# Designing a minibinder for a Tindallia UPF0251 protein

The target is UPF0251 protein SAMN05192546_10278 from Tindallia.

Target sequence: MARPKKERIVCFVPSIKAFGPVEQCSEAMNRVDMSIEEFESIRLMDYENLGQETSAEVMGVARSTFQRIYNDARKKIAYSLVQGATIHIEGGNYKLCDDFTGKGHCFPKNHKEEKV

Starting binder: SMSERSARELIALFRRWARRFLEQFPEVKVDDEKIREVVERAREDLPGMSDEVAERLFRALRRVVREVQ

This is the structural model for those sequences.
């Protein structure tokens, strides 16, 4: 395996995979499934304040593809807010460029990390 | 090639990423060689990054490292 999955050491807090209303208005409450790509588009645009061009580049997609993903994500958020639906986010890797260790994992342990 | 707006936004993203990483892992020591490695990998992922933007990114990351460490 060329490189194990990239560690999300910098960008990852134990992920919250579901986000929804504190009170339940109905037992038939809808759920909205949001893909990792859709979540990422919101994070880049609305949390990190990037423009569409830069965000598309970071995600490695064409600009028109990014616009579709972002628009769909915004609609899912709006639906959740209006209808009281719970958003379920698929878990996965979030990648930026490499970390400072160059290995894509936690701080390298010395030889003593054996049993001690 | 990368627009100036995109370059500024990208550099800001990397600065925030670096700060979060170093604050979470304060034992990791980062020198200029490590920063150059990060910038080079970013160029591999973002082929529109010119030498000028890469140099700006390097200096921005070095500043974050000095502020956090």
């Amino acid at each position: 395996m060329a490189r194990p999955k990239k560690e999300r050491i910098v960008c990852f807090v134990p992920s919250i995979k579901a986000f929804g209303p504190v009170e339940q208005c109905s037992e038939a409450m809808n759920r909205v499934d949001m893909s990792i790509e859709e979540f990422e588009s919101i994070r880049l645009m609305d949390y990190e304040n990037l423009g569409q061009e830069t965000s598309a580049e970071v995600m490695g997609v064409a600009r028109s593809t990014f616009q579709r993903i972002y628009n769909d994500a915004r609609k899912k958020i709006a639906y959740s807010l209006v209808q009281g639906a719970t958003i379920h986010i698929e878990g996965g890797n979030y990648k930026l460029c490499d970390d400072f260790t160059g290995k894509g994992h936690c701080f390298p342990k010395n030889h003593k990390e054996e049993k001690v | 090639s990368m627009s100036e707006r995109s370059a500024r936004e990208l550099i800001a993203l990397f600065r925030r990423w670096a700060r979060r990483f170093l604050e979470q892992f304060p034992e990791v020591k980062v020198d200029d060689e490590k920063i150059r490695e990060v910038v080079e990998r970013a160029r591999e992922d973002l082929p529109g990054m010119s030498d000028e933007v890469a140099e700006r990114l390097f200096r921005a990351l070095r500043r974050v490292v000095r502020e956090v460490q």

Every structure and binding outcome here comes from prediction, not measurement.

## Design 1

Problem: Is the W17R, D45N variant predicted to bind the target worse?

Solution: Yes, worse. In the parent sequence, Trp17 on helix 1 rests against target Asp99 and Phe100, while Asp45 has no steady partner. The variant cannot be placed reliably, so neither swap can be blamed individually.

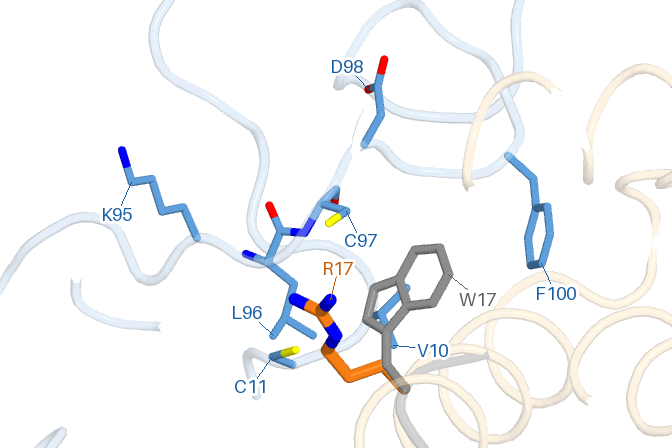
W17R overlaid on the parent's pose near target Asp98 and Phe100, with the old side chain gray, the new orange and the target blue. Here and below, any dashes link polar atoms that lie close in one sampled model; the description keeps to bonds found in a majority of the models.

## Design 2

Problem: How would S6E with E27D change the predicted interaction?

Solution: It would weaken it, leaving the pose uncertain. Binder Ser6, early in helix 1, hydrogen-bonds to target Thr54. Glutamate there may be repelled by the target's nearby Glu53 and Glu57.

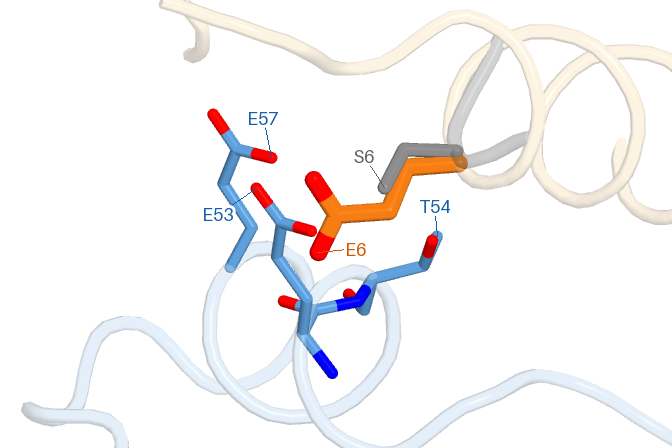
S6E overlaid on the parent's pose beside target Glu53, Thr54 and Glu57.

## Design 3

Problem: Indicate whether F14I with R16M raises, lowers, or preserves predicted binding.

Solution: The pair lowers it, and no dependable pose emerges. Binder Phe14 has no regular contact, but Arg16 holds target Glu48 through a salt bridge and a backbone hydrogen bond. Methionine can replace neither.

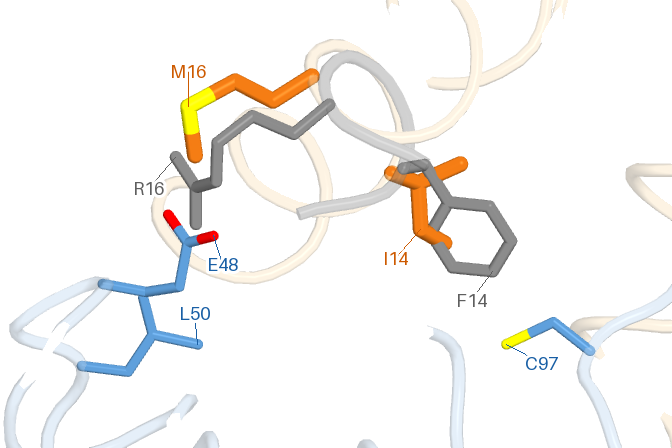
R16M and F14I with target Glu48, Leu50 and Cys97.

## Design 4

Problem: Is the R20Y, L22F variant expected to bind worse?

Solution: No, about equally, though its placement is doubtful. Binder Arg20 pairs with target Glu48 but sits near the like-charged Arg43, so losing it may cut both ways. Binder Leu22 touches target Phe100. The parent sequence stays.

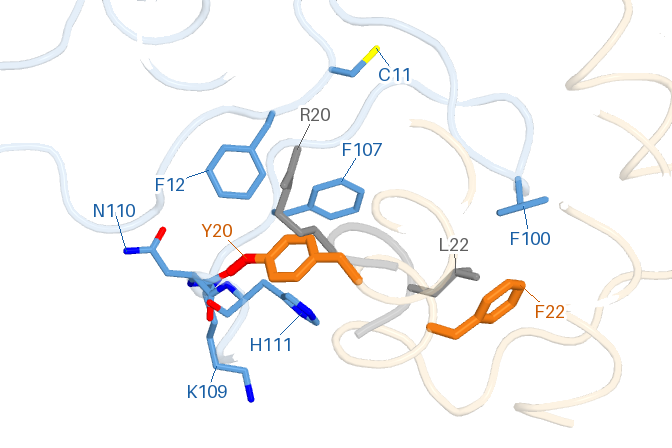
R20Y and L22F near target Phe100, Phe107 and Lys109.

## Design 5

Problem: How would K34N with R41L change the modelled interaction?

Solution: It would weaken it, with no clear pose. On binder helix 2, Lys34 only grazes target Phe100, whereas Arg41 forms a salt bridge with target Asp98. Losing that charge pair is the likelier cost.

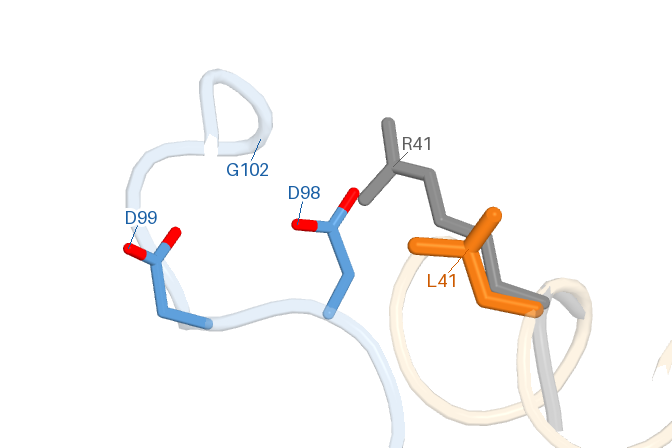
R41L overlaid on the parent's pose near target Asp98 and Asp99.

## Design 6

Problem: Do L13I, F21V, K34Y and R41N together raise, lower, or preserve predicted binding?

Solution: They lower it, and the pose is unresolved. Binder Leu13 lies against target Glu48 and Leu50, and Phe21 against target Asp99 and Phe100. Beta-branched replacements may fit poorly, and the salt bridge from binder Arg41 goes too.

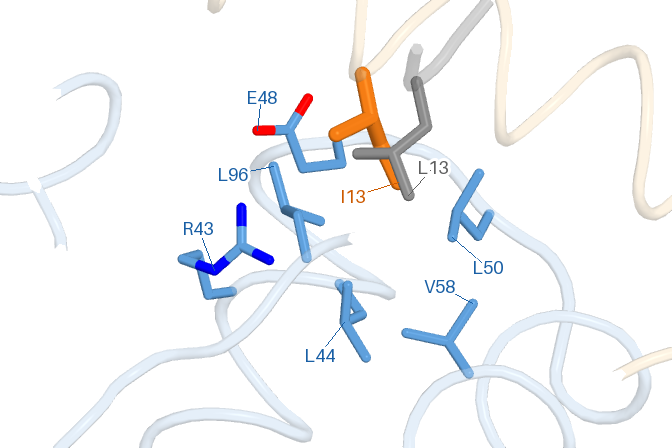
L13I overlaid on the parent's pose near target Leu44, Glu48 and Leu50.

## Design 7

Problem: Is the L13F, W17R, D45N, L46M variant predicted to bind worse?

Solution: No, far better, and it becomes the parent sequence. Binder Phe13 keeps leucine's contacts and adds target Cys11, Leu44 and Val58, apparently filling a hydrophobic patch. Loop residue Met46 reaches target Val58 as well as Glu57. Binder Arg17 leaves target Asp99 and Phe100 for Cys97 and the Asp98 backbone, while binder Asn45 meets target Ile9.

W17R and D45N lost ground by themselves in Design 1, so the gain seems to need L13F, L46M or both.

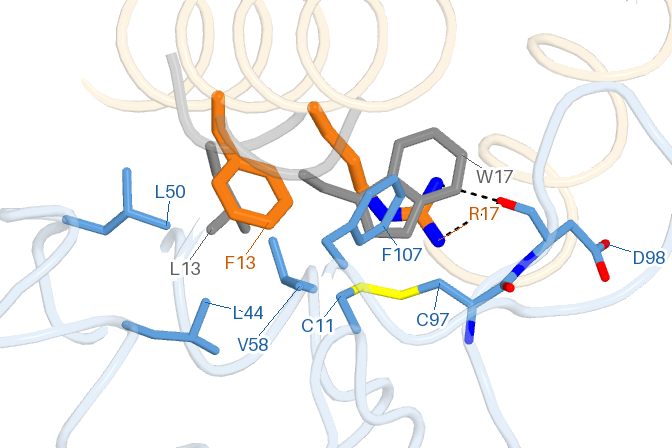
L13F and W17R with target Cys11, Leu44, Val58, Cys97 and Asp98.

## Design 8

Problem: How would R20K with Q24M change the predicted interaction?

Solution: It likely wouldn't change it. Binder Lys20 trades both the Glu48 salt bridge and the Arg43 repulsion for contact with target Phe107. Binder Met24 moves from target Lys109 to Phe107, Pro108 and His111. These exchanges seem to cancel, and the parent sequence stays.

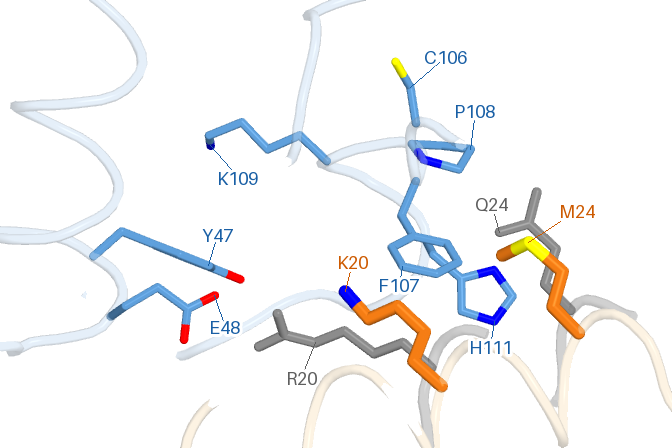
R20K and Q24M near target Glu48, Phe107, Pro108 and His111.

## Design 9

Problem: Indicate whether A18Q with Q24Y raises, lowers, or preserves computed binding.

Solution: The pair lowers it sharply. Binder Gln18 still touches target Phe100, and Tyr24 exchanges target Lys109 for Phe107. The contacts hardly explain the drop, though polar glutamine may suit the Phe100 ring less than small alanine does.

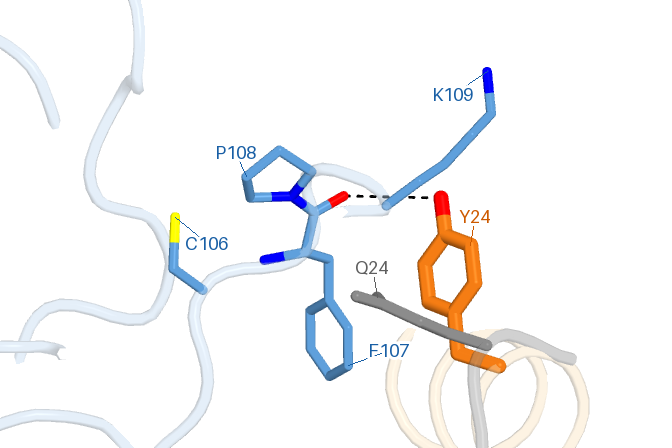
Q24Y near target Phe107, Pro108 and Lys109.

## Design 10

Problem: Is the I35V, G48T variant expected to bind worse?

Solution: No, better, and both swaps join the parent sequence. In the binder's loop, Gly48 only brushes target Glu57, but Thr48 lies against it and adds a hydrogen bond. That probably drives the gain, since binder position 35 skims target Phe100 either way.

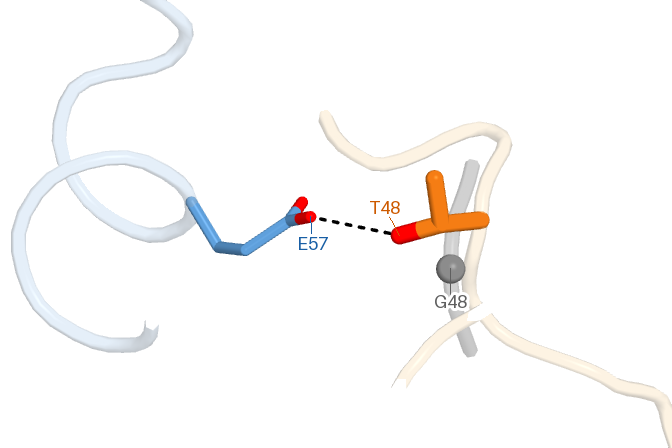
G48T beside target Glu57.

## Design 11

Problem: How would E9Q, F13W, E23Q and R41V change the modelled interaction?

Solution: They would weaken it greatly, leaving no trustworthy pose. Tryptophan may be too large for binder Phe13's site, and valine cannot keep Arg41's salt bridge to target Asp98. Binder Glu9's hydrogen bonds to target Gly51 and Thr54 may suffer too.

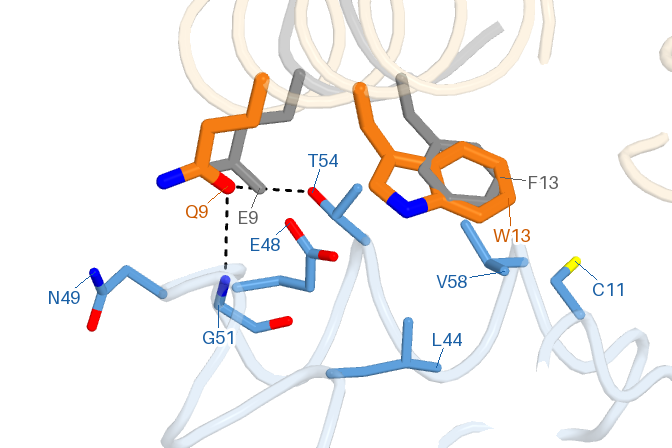
F13W and E9Q near target Leu44, Gly51, Thr54 and Val58.

## Design 12

Problem: Does L10T with Q24H raise, lower, or preserve predicted binding?

Solution: The pair lowers it steeply, and the placement becomes unreliable. Binder Leu10 touches target Thr54, and Gln24 touches target Lys109. These modest contacts leave the size of the loss unexplained, although threonine could unsettle helix 1.

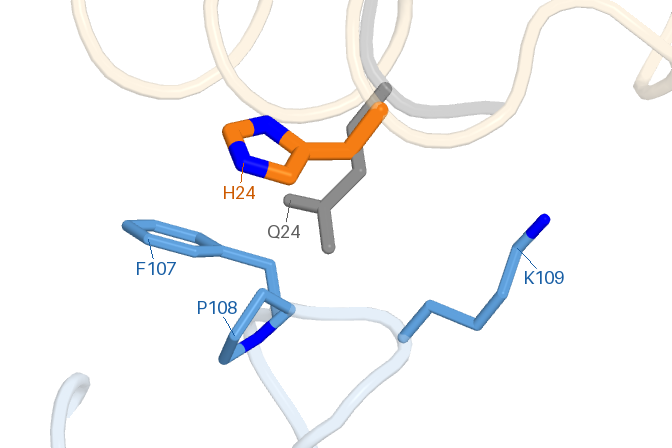
Q24H near target Phe107, Pro108 and Lys109.

## Design 13

Problem: Is the R16K, E23Q, V30F, V38E variant predicted to bind worse?

Solution: Yes, far worse. Binder Glu38 puts a negative charge near target Asp99, where valine simply rested on Phe100. Repulsion may outweigh its new hydrogen bond to the Phe100 backbone. Binder Lys16 keeps the salt bridge to target Glu48 but loses the backbone bond.

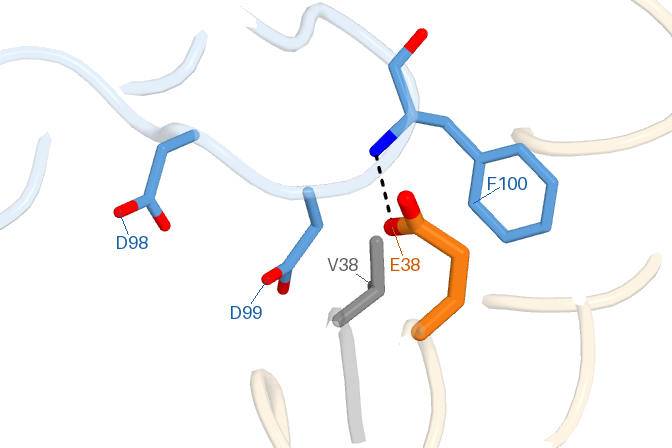
V38E with target Asp98, Asp99 and Phe100.

## Design 14

Problem: How would S6Q, Q24E, R41N and M46A change the predicted interaction?

Solution: They would weaken it greatly. Each swap gives something up: binder Gln6 loses the hydrogen bond to target Thr54, Glu24 the Lys109 contact, Asn41 the Asp98 salt bridge, and Ala46 the Val58 contact. The losses plausibly add up.

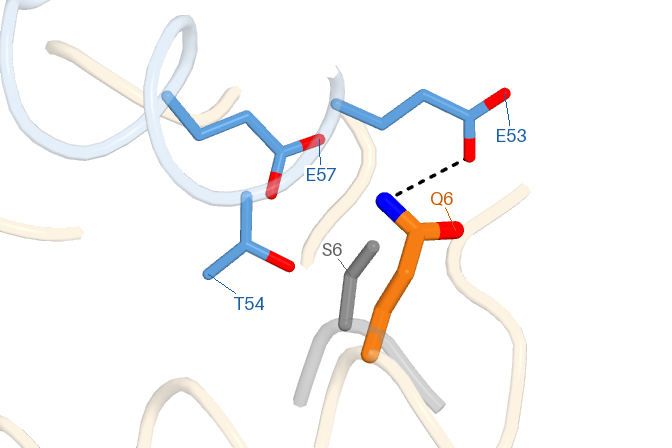
S6Q near target Glu53, Thr54 and Glu57.

## Design 15

Problem: Indicate whether L10Y, F13M, R16L and K34I together raise, lower, or preserve computed binding.

Solution: They lower it sharply, with no convincing pose. The binder gives up both Phe13's ring and Arg16's hold on target Glu48. Either could matter, but the four swaps cannot be separated.

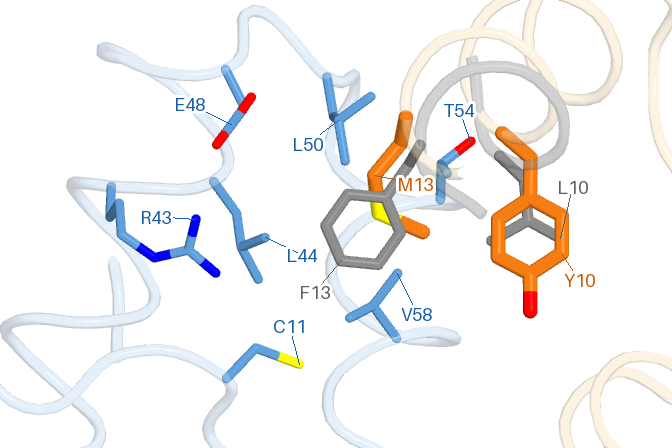
F13M and L10Y near target Leu44, Leu50, Thr54 and Val58.

## Design 16

Problem: Is the S3R, A18P, K34Y, M46I variant expected to bind worse?

Solution: Yes, far worse, and its pose is uncertain. Proline may distort binder helix 1 just where Ala18 meets target Phe100. Binder Ser3's hydrogen bond to target Glu53 and Met46's reach to target Val58 are also at risk.

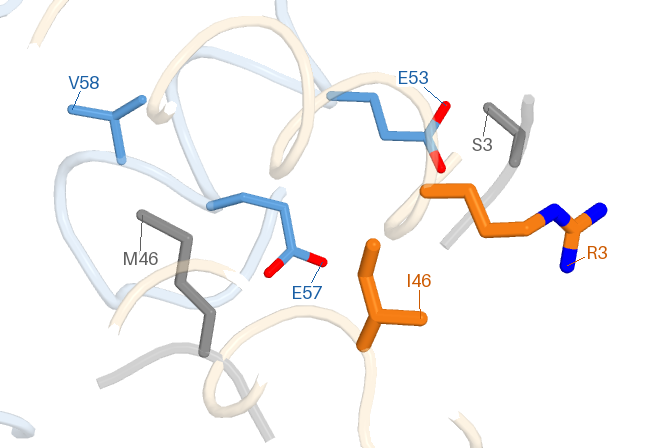
M46I and S3R overlaid on the parent's pose near target Glu53, Glu57 and Val58.

## Design 17

Problem: How would S6D with F21L change the modelled interaction?

Solution: It would weaken it. Binder Asp6 still bonds to target Thr54 but loses Glu53, perhaps through charge repulsion. Binder Leu21 retains target Asp99 but misses Phe100 and Thr101, which the larger ring reaches.

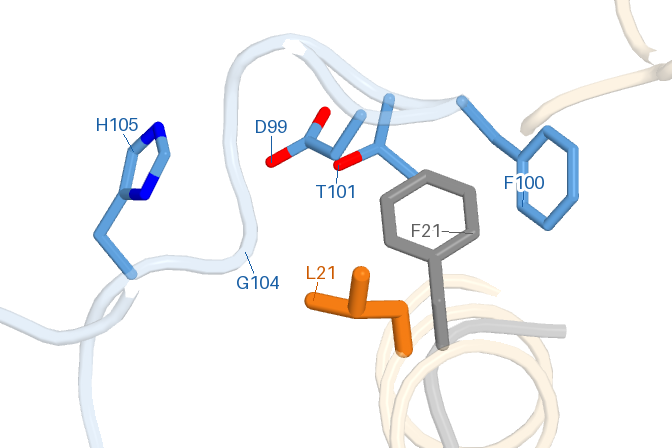
F21L with target Asp99, Phe100 and Thr101.

## Design 18

Problem: Do M2H, R16Q, R20H and V38L together raise, lower, or preserve predicted binding?

Solution: They lower it greatly, and the pose is unclear. Both binder arginines that pair with target Glu48 disappear, a plausible cause. The swaps also alter binder Met2, beside target Glu57, and Val38, beside target Phe100.

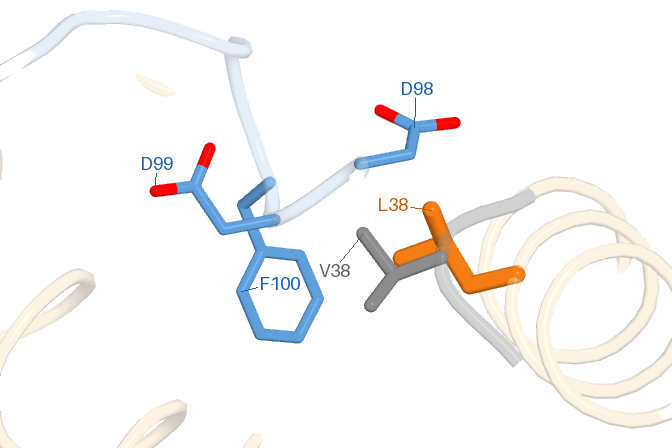
V38L near target Asp98, Asp99 and Phe100.

## Design 19

Problem: Is the F14E, D51E variant predicted to bind worse?

Solution: No, better, and both swaps are kept. Neither position, on binder helices 1 and 3, steadily touches the target before or after. Elsewhere, binder Gln24 gains target Pro108 and binder Leu10 loses target Thr54. The contacts do not explain the improvement.

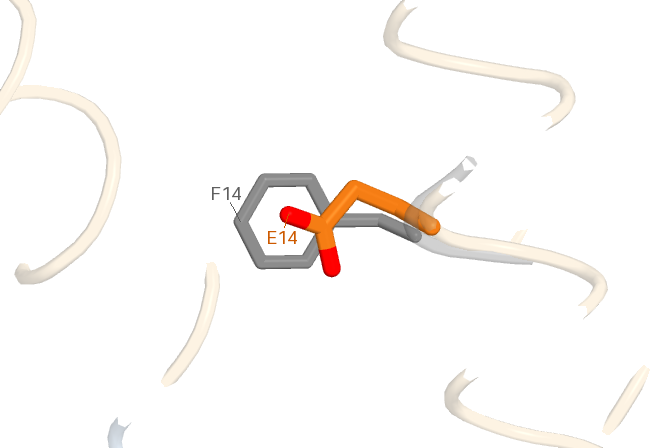
F14E, with no target residue close enough to draw.

## What the predictions favor

Design 19 is the best overall, with a confidently modelled interface and far better predicted binding than the start. It carries L13F, F14E, W17R, I35V, D45N, L46M, G48T and D51E.

Final binder: SMSERSARELIAFERRRARRFLEQFPEVKVDDEKVREVVERARENMPTMSEEVAERLFRALRRVVREVQ

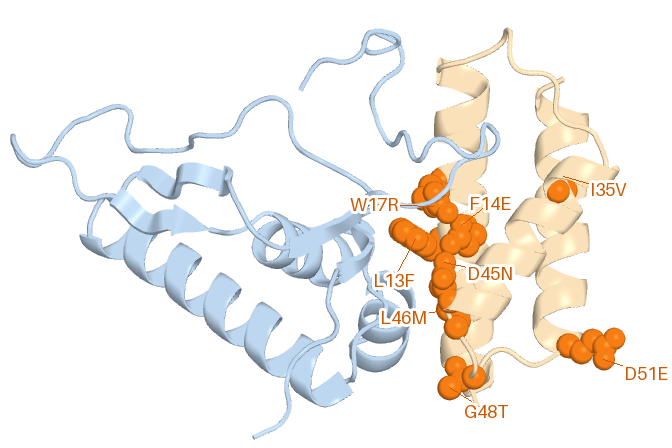
The final complex, with the target pale blue, the binder pale orange and the changed side chains as orange spheres.

The predictions favor covering two hydrophobic sites. Binder Phe13 occupies the target's Leu44, Leu50 and Val58 patch, with Met46 also reaching Val58. Binder Ala18, Phe21, Leu22, Val30 and Val38 gather around target Phe100.

Around these sites, they favor arginines at binder positions 16 and 41 for target Glu48 and Asp98, with Arg17 bonding to the Asp98 backbone. Small hydroxyl side chains, binder Ser6 and Thr48, suit target Glu53, Thr54 and Glu57, while binder Glu9 bonds to target Gly51 and Thr54. Binder position 20 appears more forgiving.

They disfavor acidic side chains at binder positions 6 and 38, proline within helix 1, shrinking Phe21, and replacing Phe13, Arg16 or Arg41. Because every design combines swaps, these single-position preferences remain inferences.